The target was the UPF0311 protein SZ64_09925 from Pseudomonadota, possibly represented here by a single domain.

Target sequence: MRLELALEMQLTLGPRMHIHMDGYTRGAVLIEAGTFHGPGISGRIVPGSGGDFPLVQEDGNGRFESQYLLETDDGAFILKRSTGIRHAPPEVVAKLLAREDVDPASYYMRMTPRFEAPAGPYEWLNRTIFVGVGQRNPNGSLFHFWKVV

Starting minibinder sequence: SFTPEDEKELRRLVEDHGDNAPELEKFLKDFGLSEEDRKILIGFYENNGPEYTNLFVLAFRAMRKRS

Predicted complex (target, then binder):
Amino acid sequence: MRLELALEMQLTLGPRMHIHMDGYTRGAVLIEAGTFHGPGISGRIVPGSGGDFPLVQEDGNGRFESQYLLETDDGAFILKRSTGIRHAPPEVVAKLLAREDVDPASYYMRMTPRFEAPAGPYEWLNRTIFVGVGQRNPNGSLFHFWKVV
Amino acid sequence: SFTPEDEKELRRLVEDHGDNAPELEKFLKDFGLSEEDRKILIGFYENNGPEYTNLFVLAFRAMRKRS
């Protein structure tokens, strides 16, 4: 099997909020804005449609749990739900949290997005398995979603 | 060396977000962190809340082992 690049997505994230649990933190960050682009598909993230609510361990590593809406340039709505992992040594996590430039190869940021698209030109999203690679920047994230073929 | 009492003091400095940067910088310098590593940890302190205190201590320990 092969991986083919299907989507590039750029997000701008709002302020981070936290719920302190016994032994972990539930994070919350809302998507303020975003765009996506790929062969035959492009558009923006619907503002206010969702965010990421990660489970964060005391060492700063954890699991993404995200949900939000995409709107294509021609007006279709697509639901995205995703789970993923961010993992790095503590000093790398500290650099990320200090908003330093960090070599993406120094941390693990991978996810499995799933999509619900209407009948028509985007229906192929419903029949496709994806894996994603992410990287952080000071105010957001960049993702590349690869389809399994 | 870095004792349990030193860790208690570090945690106290980090948990009081927003106002302890100069005192924290002195603490980090006194324990031999490089200028680059101190810049990183001060940036971390200034951009985050006390929920990351345990991570701060872990990163500090890892940086000391490298130097």

All structures and outcomes below came from computational prediction of the interface, and no affinity was measured.

The first candidate, Ala59Leu, underperformed the starting design in silico. In the binder's fourth helix, Ala59 had rested against target Pro90, whereas the leucine version could not be placed reliably on the target. A methyl group suits a close approach to a proline ring, and the longer side chain may have lacked room.

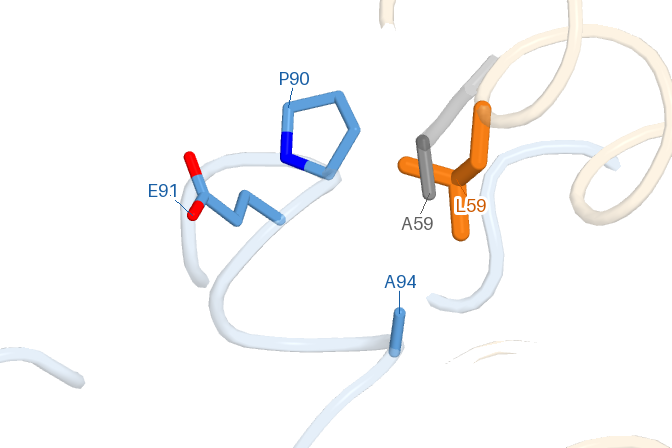
Ala59Leu near target Pro90, Glu91 and Ala94, with the old side chain in gray, the new one in orange and target residues in blue. The close-ups each come from a single predicted structure, whose polar contacts are dashed; some don't hold up in repeat predictions, and the text doesn't count them.

Phe44Arg, in the binder's third helix, also underperformed the starting design in silico. Phe44 had covered Ala94 and Leu97, a nonpolar patch on a target helix. With arginine, the arrangement of the complex became uncertain, plausibly because these side chains offered nothing to compensate a charged group.

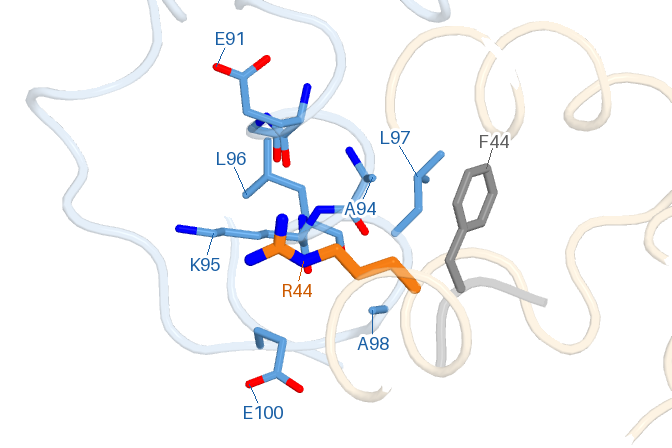
Phe44Arg, overlaid on the earlier design's pose, beside target Ala94, Lys95, Leu97 and Ala98.

The candidate carrying Ile40Glu underperformed in silico as well. Ile40, also in the third helix, had lain against target Ala94 and Lys95. Glutamate might in principle have paired with the lysine, but no dependable binding mode emerged. A long, charged side chain was perhaps a poor replacement for compact nonpolar contact.

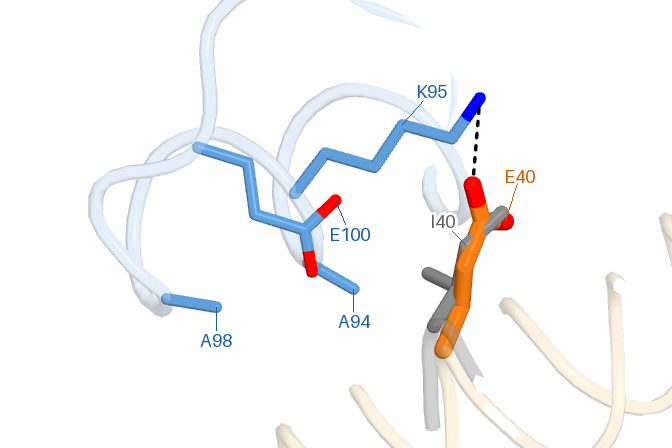
Ile40Glu with target Ala94, Lys95, Ala98 and Glu100.

Next came Leu41Phe, which underperformed the starting design in silico. Binder Leu41 had only grazed target Ala94, yet the substitution left the docking unresolved. So marginal a contact did not explain the result, although the ring might have disturbed the binder's own packing.

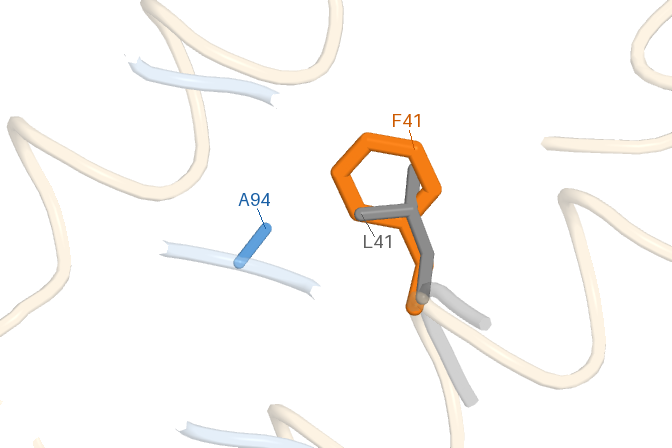
Leu41Phe and target Ala94.

With Leu55Phe, the binder again underperformed in silico. Leu55, in the fourth helix, had formed a main-chain hydrogen bond with the backbone of target Glu58 while nestling against Asp59, Pro90 and Val93. The phenylalanine candidate had no well-defined position on the target. A rigid ring may have fitted badly where leucine bridged a target loop and helix.

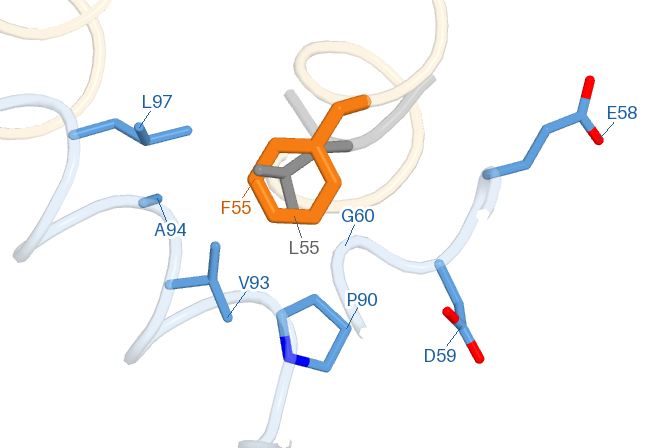
Leu55Phe among target Glu58, Asp59, Pro90 and Val93.

Ile40Met and Asn48Tyr, introduced together, underperformed the starting design in silico. Ile40 had contacted target Ala94 and Lys95, and binder Asn48 had hydrogen-bonded to the backbone of target Leu97. Tyrosine carries its polar group much farther out than asparagine and might have forfeited that bond. The predicted complex was too uncertain to show this, and neither substitution could be singled out.

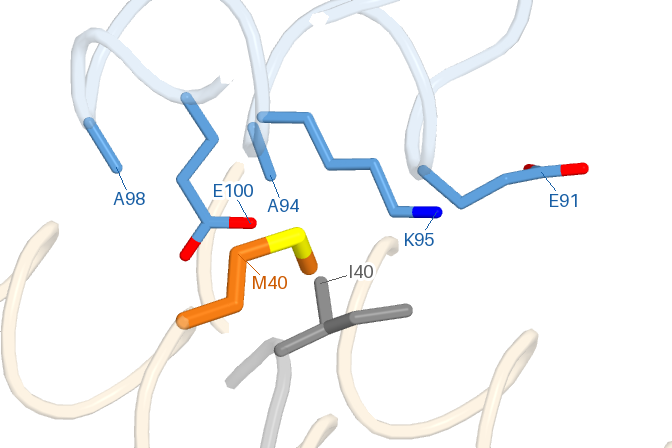
Ile40Met with target Ala94, Lys95, Ala98 and Glu100.

Asn47Leu outperformed the starting design in silico. In the binder's third helix, Asn47 had leaned on target Arg99. Leucine retained that contact and also reached Ala98, while binder Tyr52 gained contact with target His18. A nonpolar side chain probably suited the alanine methyl and the aliphatic stem of the arginine better than an amide did. This candidate became the best design so far.

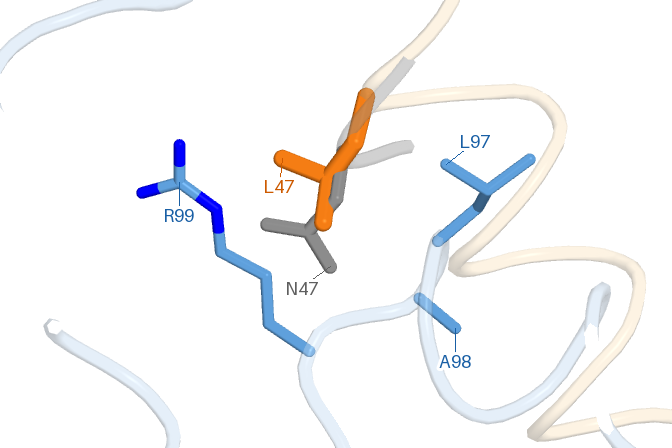
Asn47Leu beside target Leu97, Ala98 and Arg99.

On that background, Gly43Arg with Phe44Met outperformed the best design so far in silico. Binder Gly43 had scarcely reached target Ala98, whereas Arg43 lay against it and hydrogen-bonded to its backbone. Met44 covered Ala94 and Leu97 as phenylalanine had, showing that this patch could accept a flexible nonpolar side chain. Replacing glycine may also have steadied the binder's third helix. The separate contributions were unresolved, and both substitutions were carried forward.

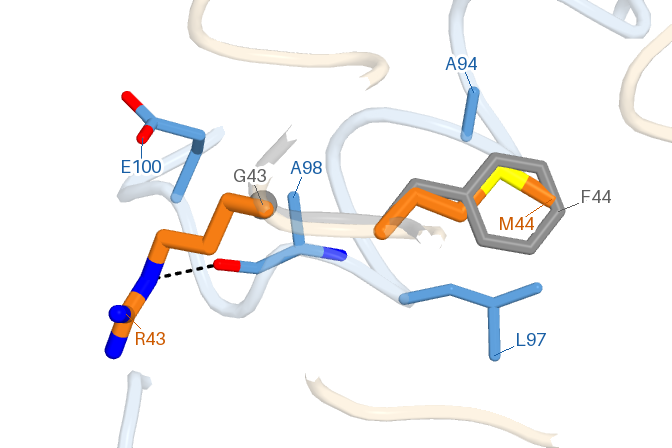
Gly43Arg and Phe44Met with target Ala94, Leu97, Ala98 and Glu100.

Ala59Ile underperformed the best design so far by a wide margin in silico. Isoleucine kept the contact with target Pro90 and added Ala94, which binder Ile40 also gained. However, binder Leu55 lost Pro90 and Val93, and binder Leu58 lost target Asp59. The bulkier residue appeared to wedge the fourth helix away from its seat, consistent with the earlier result for leucine.

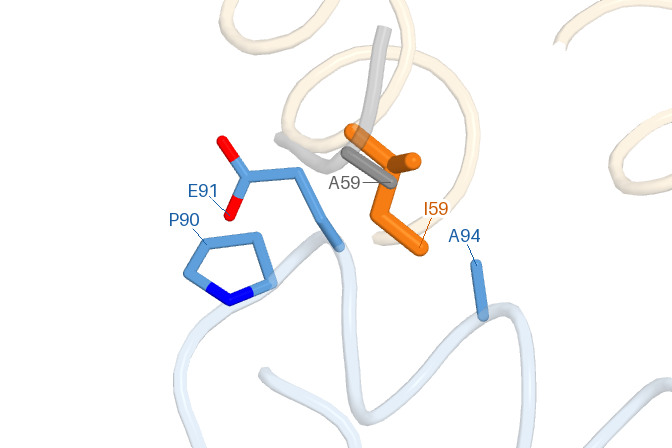
Ala59Ile near target Pro90, Glu91 and Ala94.

The Ile40Phe candidate heavily underperformed in silico. In the best design so far, binder Ile40 sat against target Lys95 and Glu100, but with phenylalanine no credible docking was obtained. The aromatic ring was probably too large for a site bordered by these charged residues.

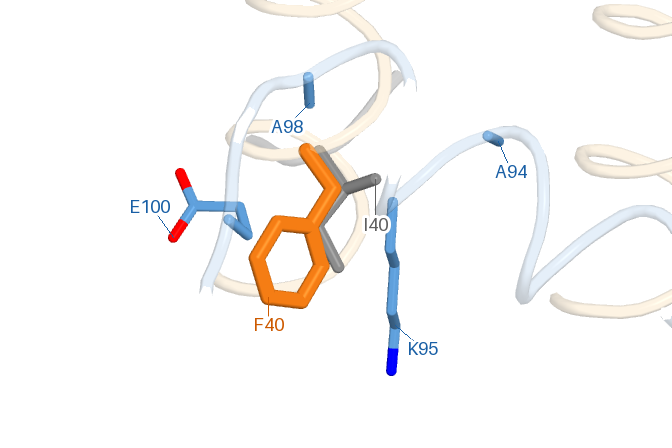
Ile40Phe with target Ala94, Lys95, Ala98 and Glu100.

Glu51Ala combined with Met63Phe outperformed the best design so far in silico. Glu51, in a binder loop, had hydrogen-bonded to target His18 and touched both His18 and His20. Alanine gave up that bond and the His20 contact, but stayed against His18 and hydrogen-bonded through its backbone to target Thr25. In the fourth helix, Phe63 met target Glu91 as methionine had. Elsewhere, binder Tyr52 reached target Val56, and binder Asn54 bonded to the backbone of target Glu58. The smaller residue may have let the loop settle closer to the target strands, although neither substitution was tested alone. Both were retained.

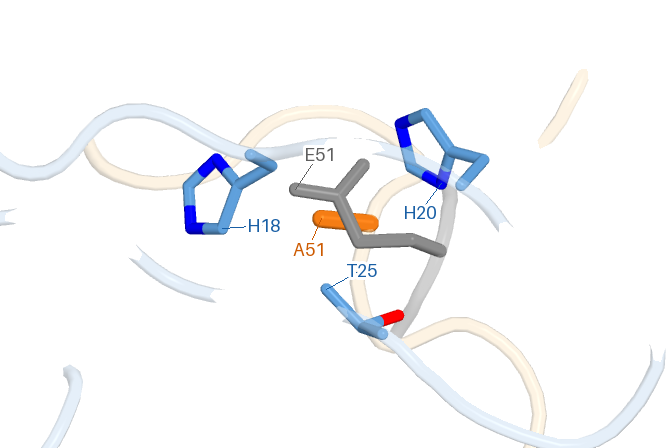
Glu51Ala beside target His18, His20 and Thr25.

Pairing Asn48Tyr with Ala59Ile produced a candidate that greatly underperformed the best design so far in silico. Binder Asn48 had by then linked target His18 and the Leu97 backbone through hydrogen bonds, and Ala59 still rested on Pro90. After the substitutions, the binder's placement was indeterminate. Because Ala59Ile had already been damaging alone, the tyrosine's share of the loss remained unknown.

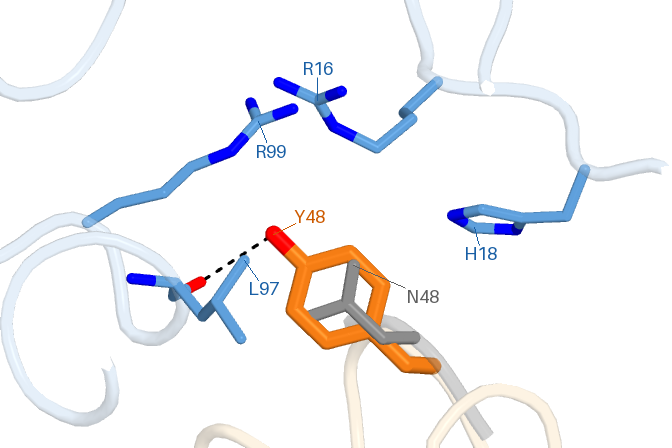
Asn48Tyr with target Arg16, His18, Leu97 and Arg99.

Asn48Gln together with Phe63Ile underperformed the best design so far in silico. Gln48 preserved the hydrogen bonds to target His18 and the Leu97 backbone and added close contact with Leu97, while Ile63 still met Glu91. Binder Tyr52, however, lost its hydrogen bond to His18. The longer amide might have perturbed this polar cluster, or isoleucine might have offered less useful surface than the ring; the candidate could not distinguish these explanations.

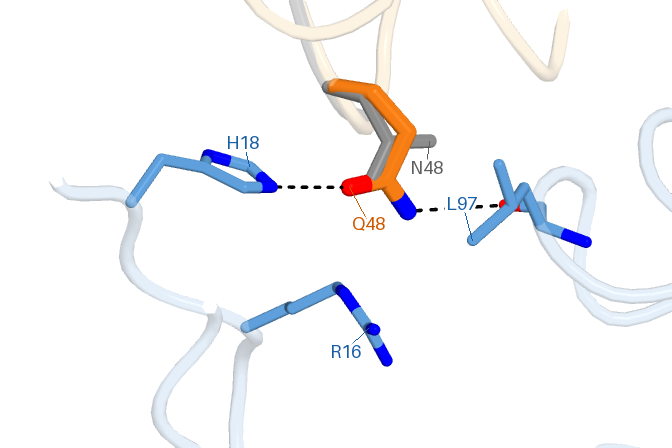
Asn48Gln near target Arg16, His18 and Leu97.

A candidate bearing Pro50Lys and Phe63Thr underperformed substantially in silico against the best design so far. Pro50, in the binder loop, had only brushed target His20, and lysine found no persistent partner. Thr63 hardly reached target Glu91, against which phenylalanine had rested. Binder Asn48 gained a hydrogen bond to target Arg16, but Asn54 lost its bond to the target Glu58 backbone. A looser loop without proline and reduced coverage at position 63 could each have contributed.

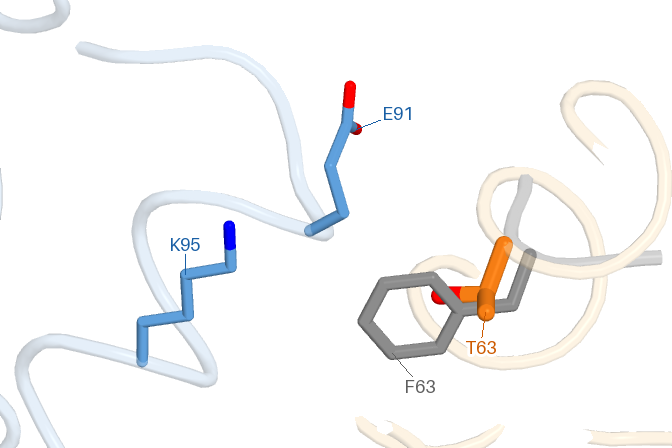
Phe63Thr with target Glu91 and Lys95.

Ile40Thr outperformed the best design so far in silico and was carried forward. Threonine maintained the isoleucine's contacts with target Ala94, Lys95 and Glu100 and added a hydrogen bond to Glu100. It shares the β-branched shape of isoleucine but is smaller and bears a hydroxyl. Together with the results for glutamate and phenylalanine, this suggested a site suited to a compact residue able to donate a hydrogen bond.

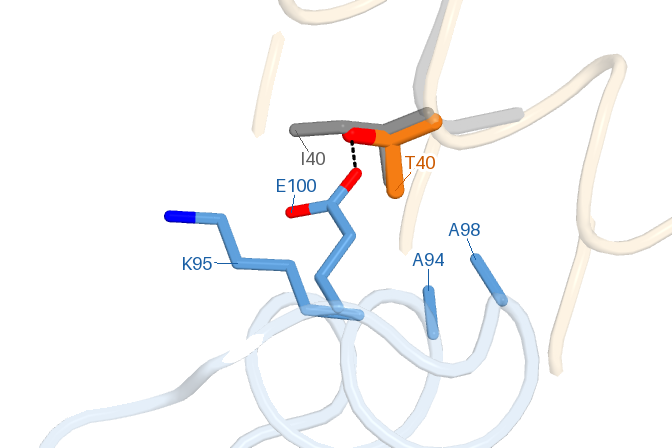
Ile40Thr with target Ala94, Lys95, Ala98 and Glu100.

With Arg43Ala and Phe63Met, the binder underperformed the best design so far in silico. Ala43 still touched target Ala98, as arginine had. Met63 kept target Glu91 but lost the phenylalanine's contact with Lys95, and binder Tyr52 lost a hydrogen bond to target Arg16. The ring may have spanned the aliphatic portions of Glu91 and Lys95 more effectively, though the shorter residue at position 43 could also have been responsible.

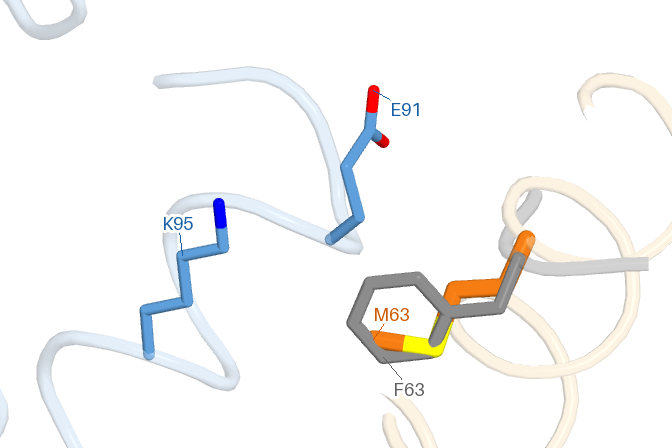
Phe63Met beside target Glu91 and Lys95.

Glu5Ala with Leu58Arg performed on a par with the best design so far in silico and was not adopted. Position 5, in the binder's first helix, had no lasting target contact with either residue. Binder Arg58 lay against target Asp59 and Pro90, as leucine had, and formed no evident salt bridge with the aspartate. Binder Asn54 shifted its hydrogen bond from the backbone of target Glu58 to the side chain, and Leu55 lost contact with Asp59. These small rearrangements brought no net predicted benefit.

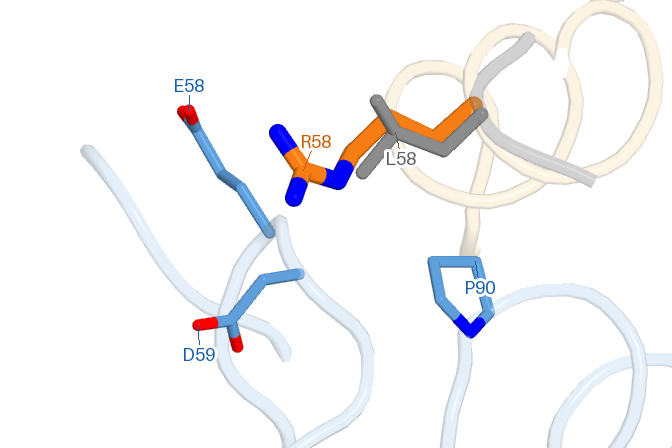
Leu58Arg near target Glu58, Asp59 and Pro90.

The best design overall carried Ile40Thr, Gly43Arg, Phe44Met, Asn47Leu, Glu51Ala and Met63Phe. It far outperformed the starting design in silico, and its interface was predicted with confidence.

Final sequence: SFTPEDEKELRRLVEDHGDNAPELEKFLKDFGLSEEDRKTLIRMYELNGPAYTNLFVLAFRAFRKRS

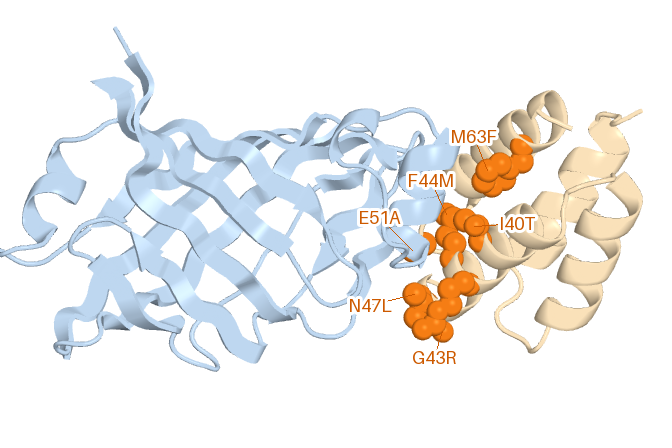
The whole final complex, with the target in pale blue, the binder in pale orange and side chains that differ from the start as orange spheres.

For this target, the predictions favored closely fitted, largely nonpolar coverage of the surface from Pro90 to Arg99. That meant binder Met44 over target Ala94 and Leu97, Leu47 against Ala98 and Arg99, Leu55 against Pro90 and Val93, and a small Ala59 facing Pro90. Binder Arg43 beside target Ala98 and Phe63 across Glu91 and Lys95 were also favored, though only in paired substitutions.

Short polar side chains anchored this surface: binder Thr40 bonded to target Glu100, Asn48 to His18 and the Leu97 backbone, and Asn54 to the Glu58 backbone. In the binder loop, a small Ala51 approached target Thr25, while Tyr52 bonded to Arg16 and His18.

The predictions disfavored larger side chains at binder position 59, phenylalanine at 40, 41 or 55, glutamate at 40 and arginine at 44. Every candidate that replaced Asn48 or Phe63 also underperformed in silico, although each carried a second substitution.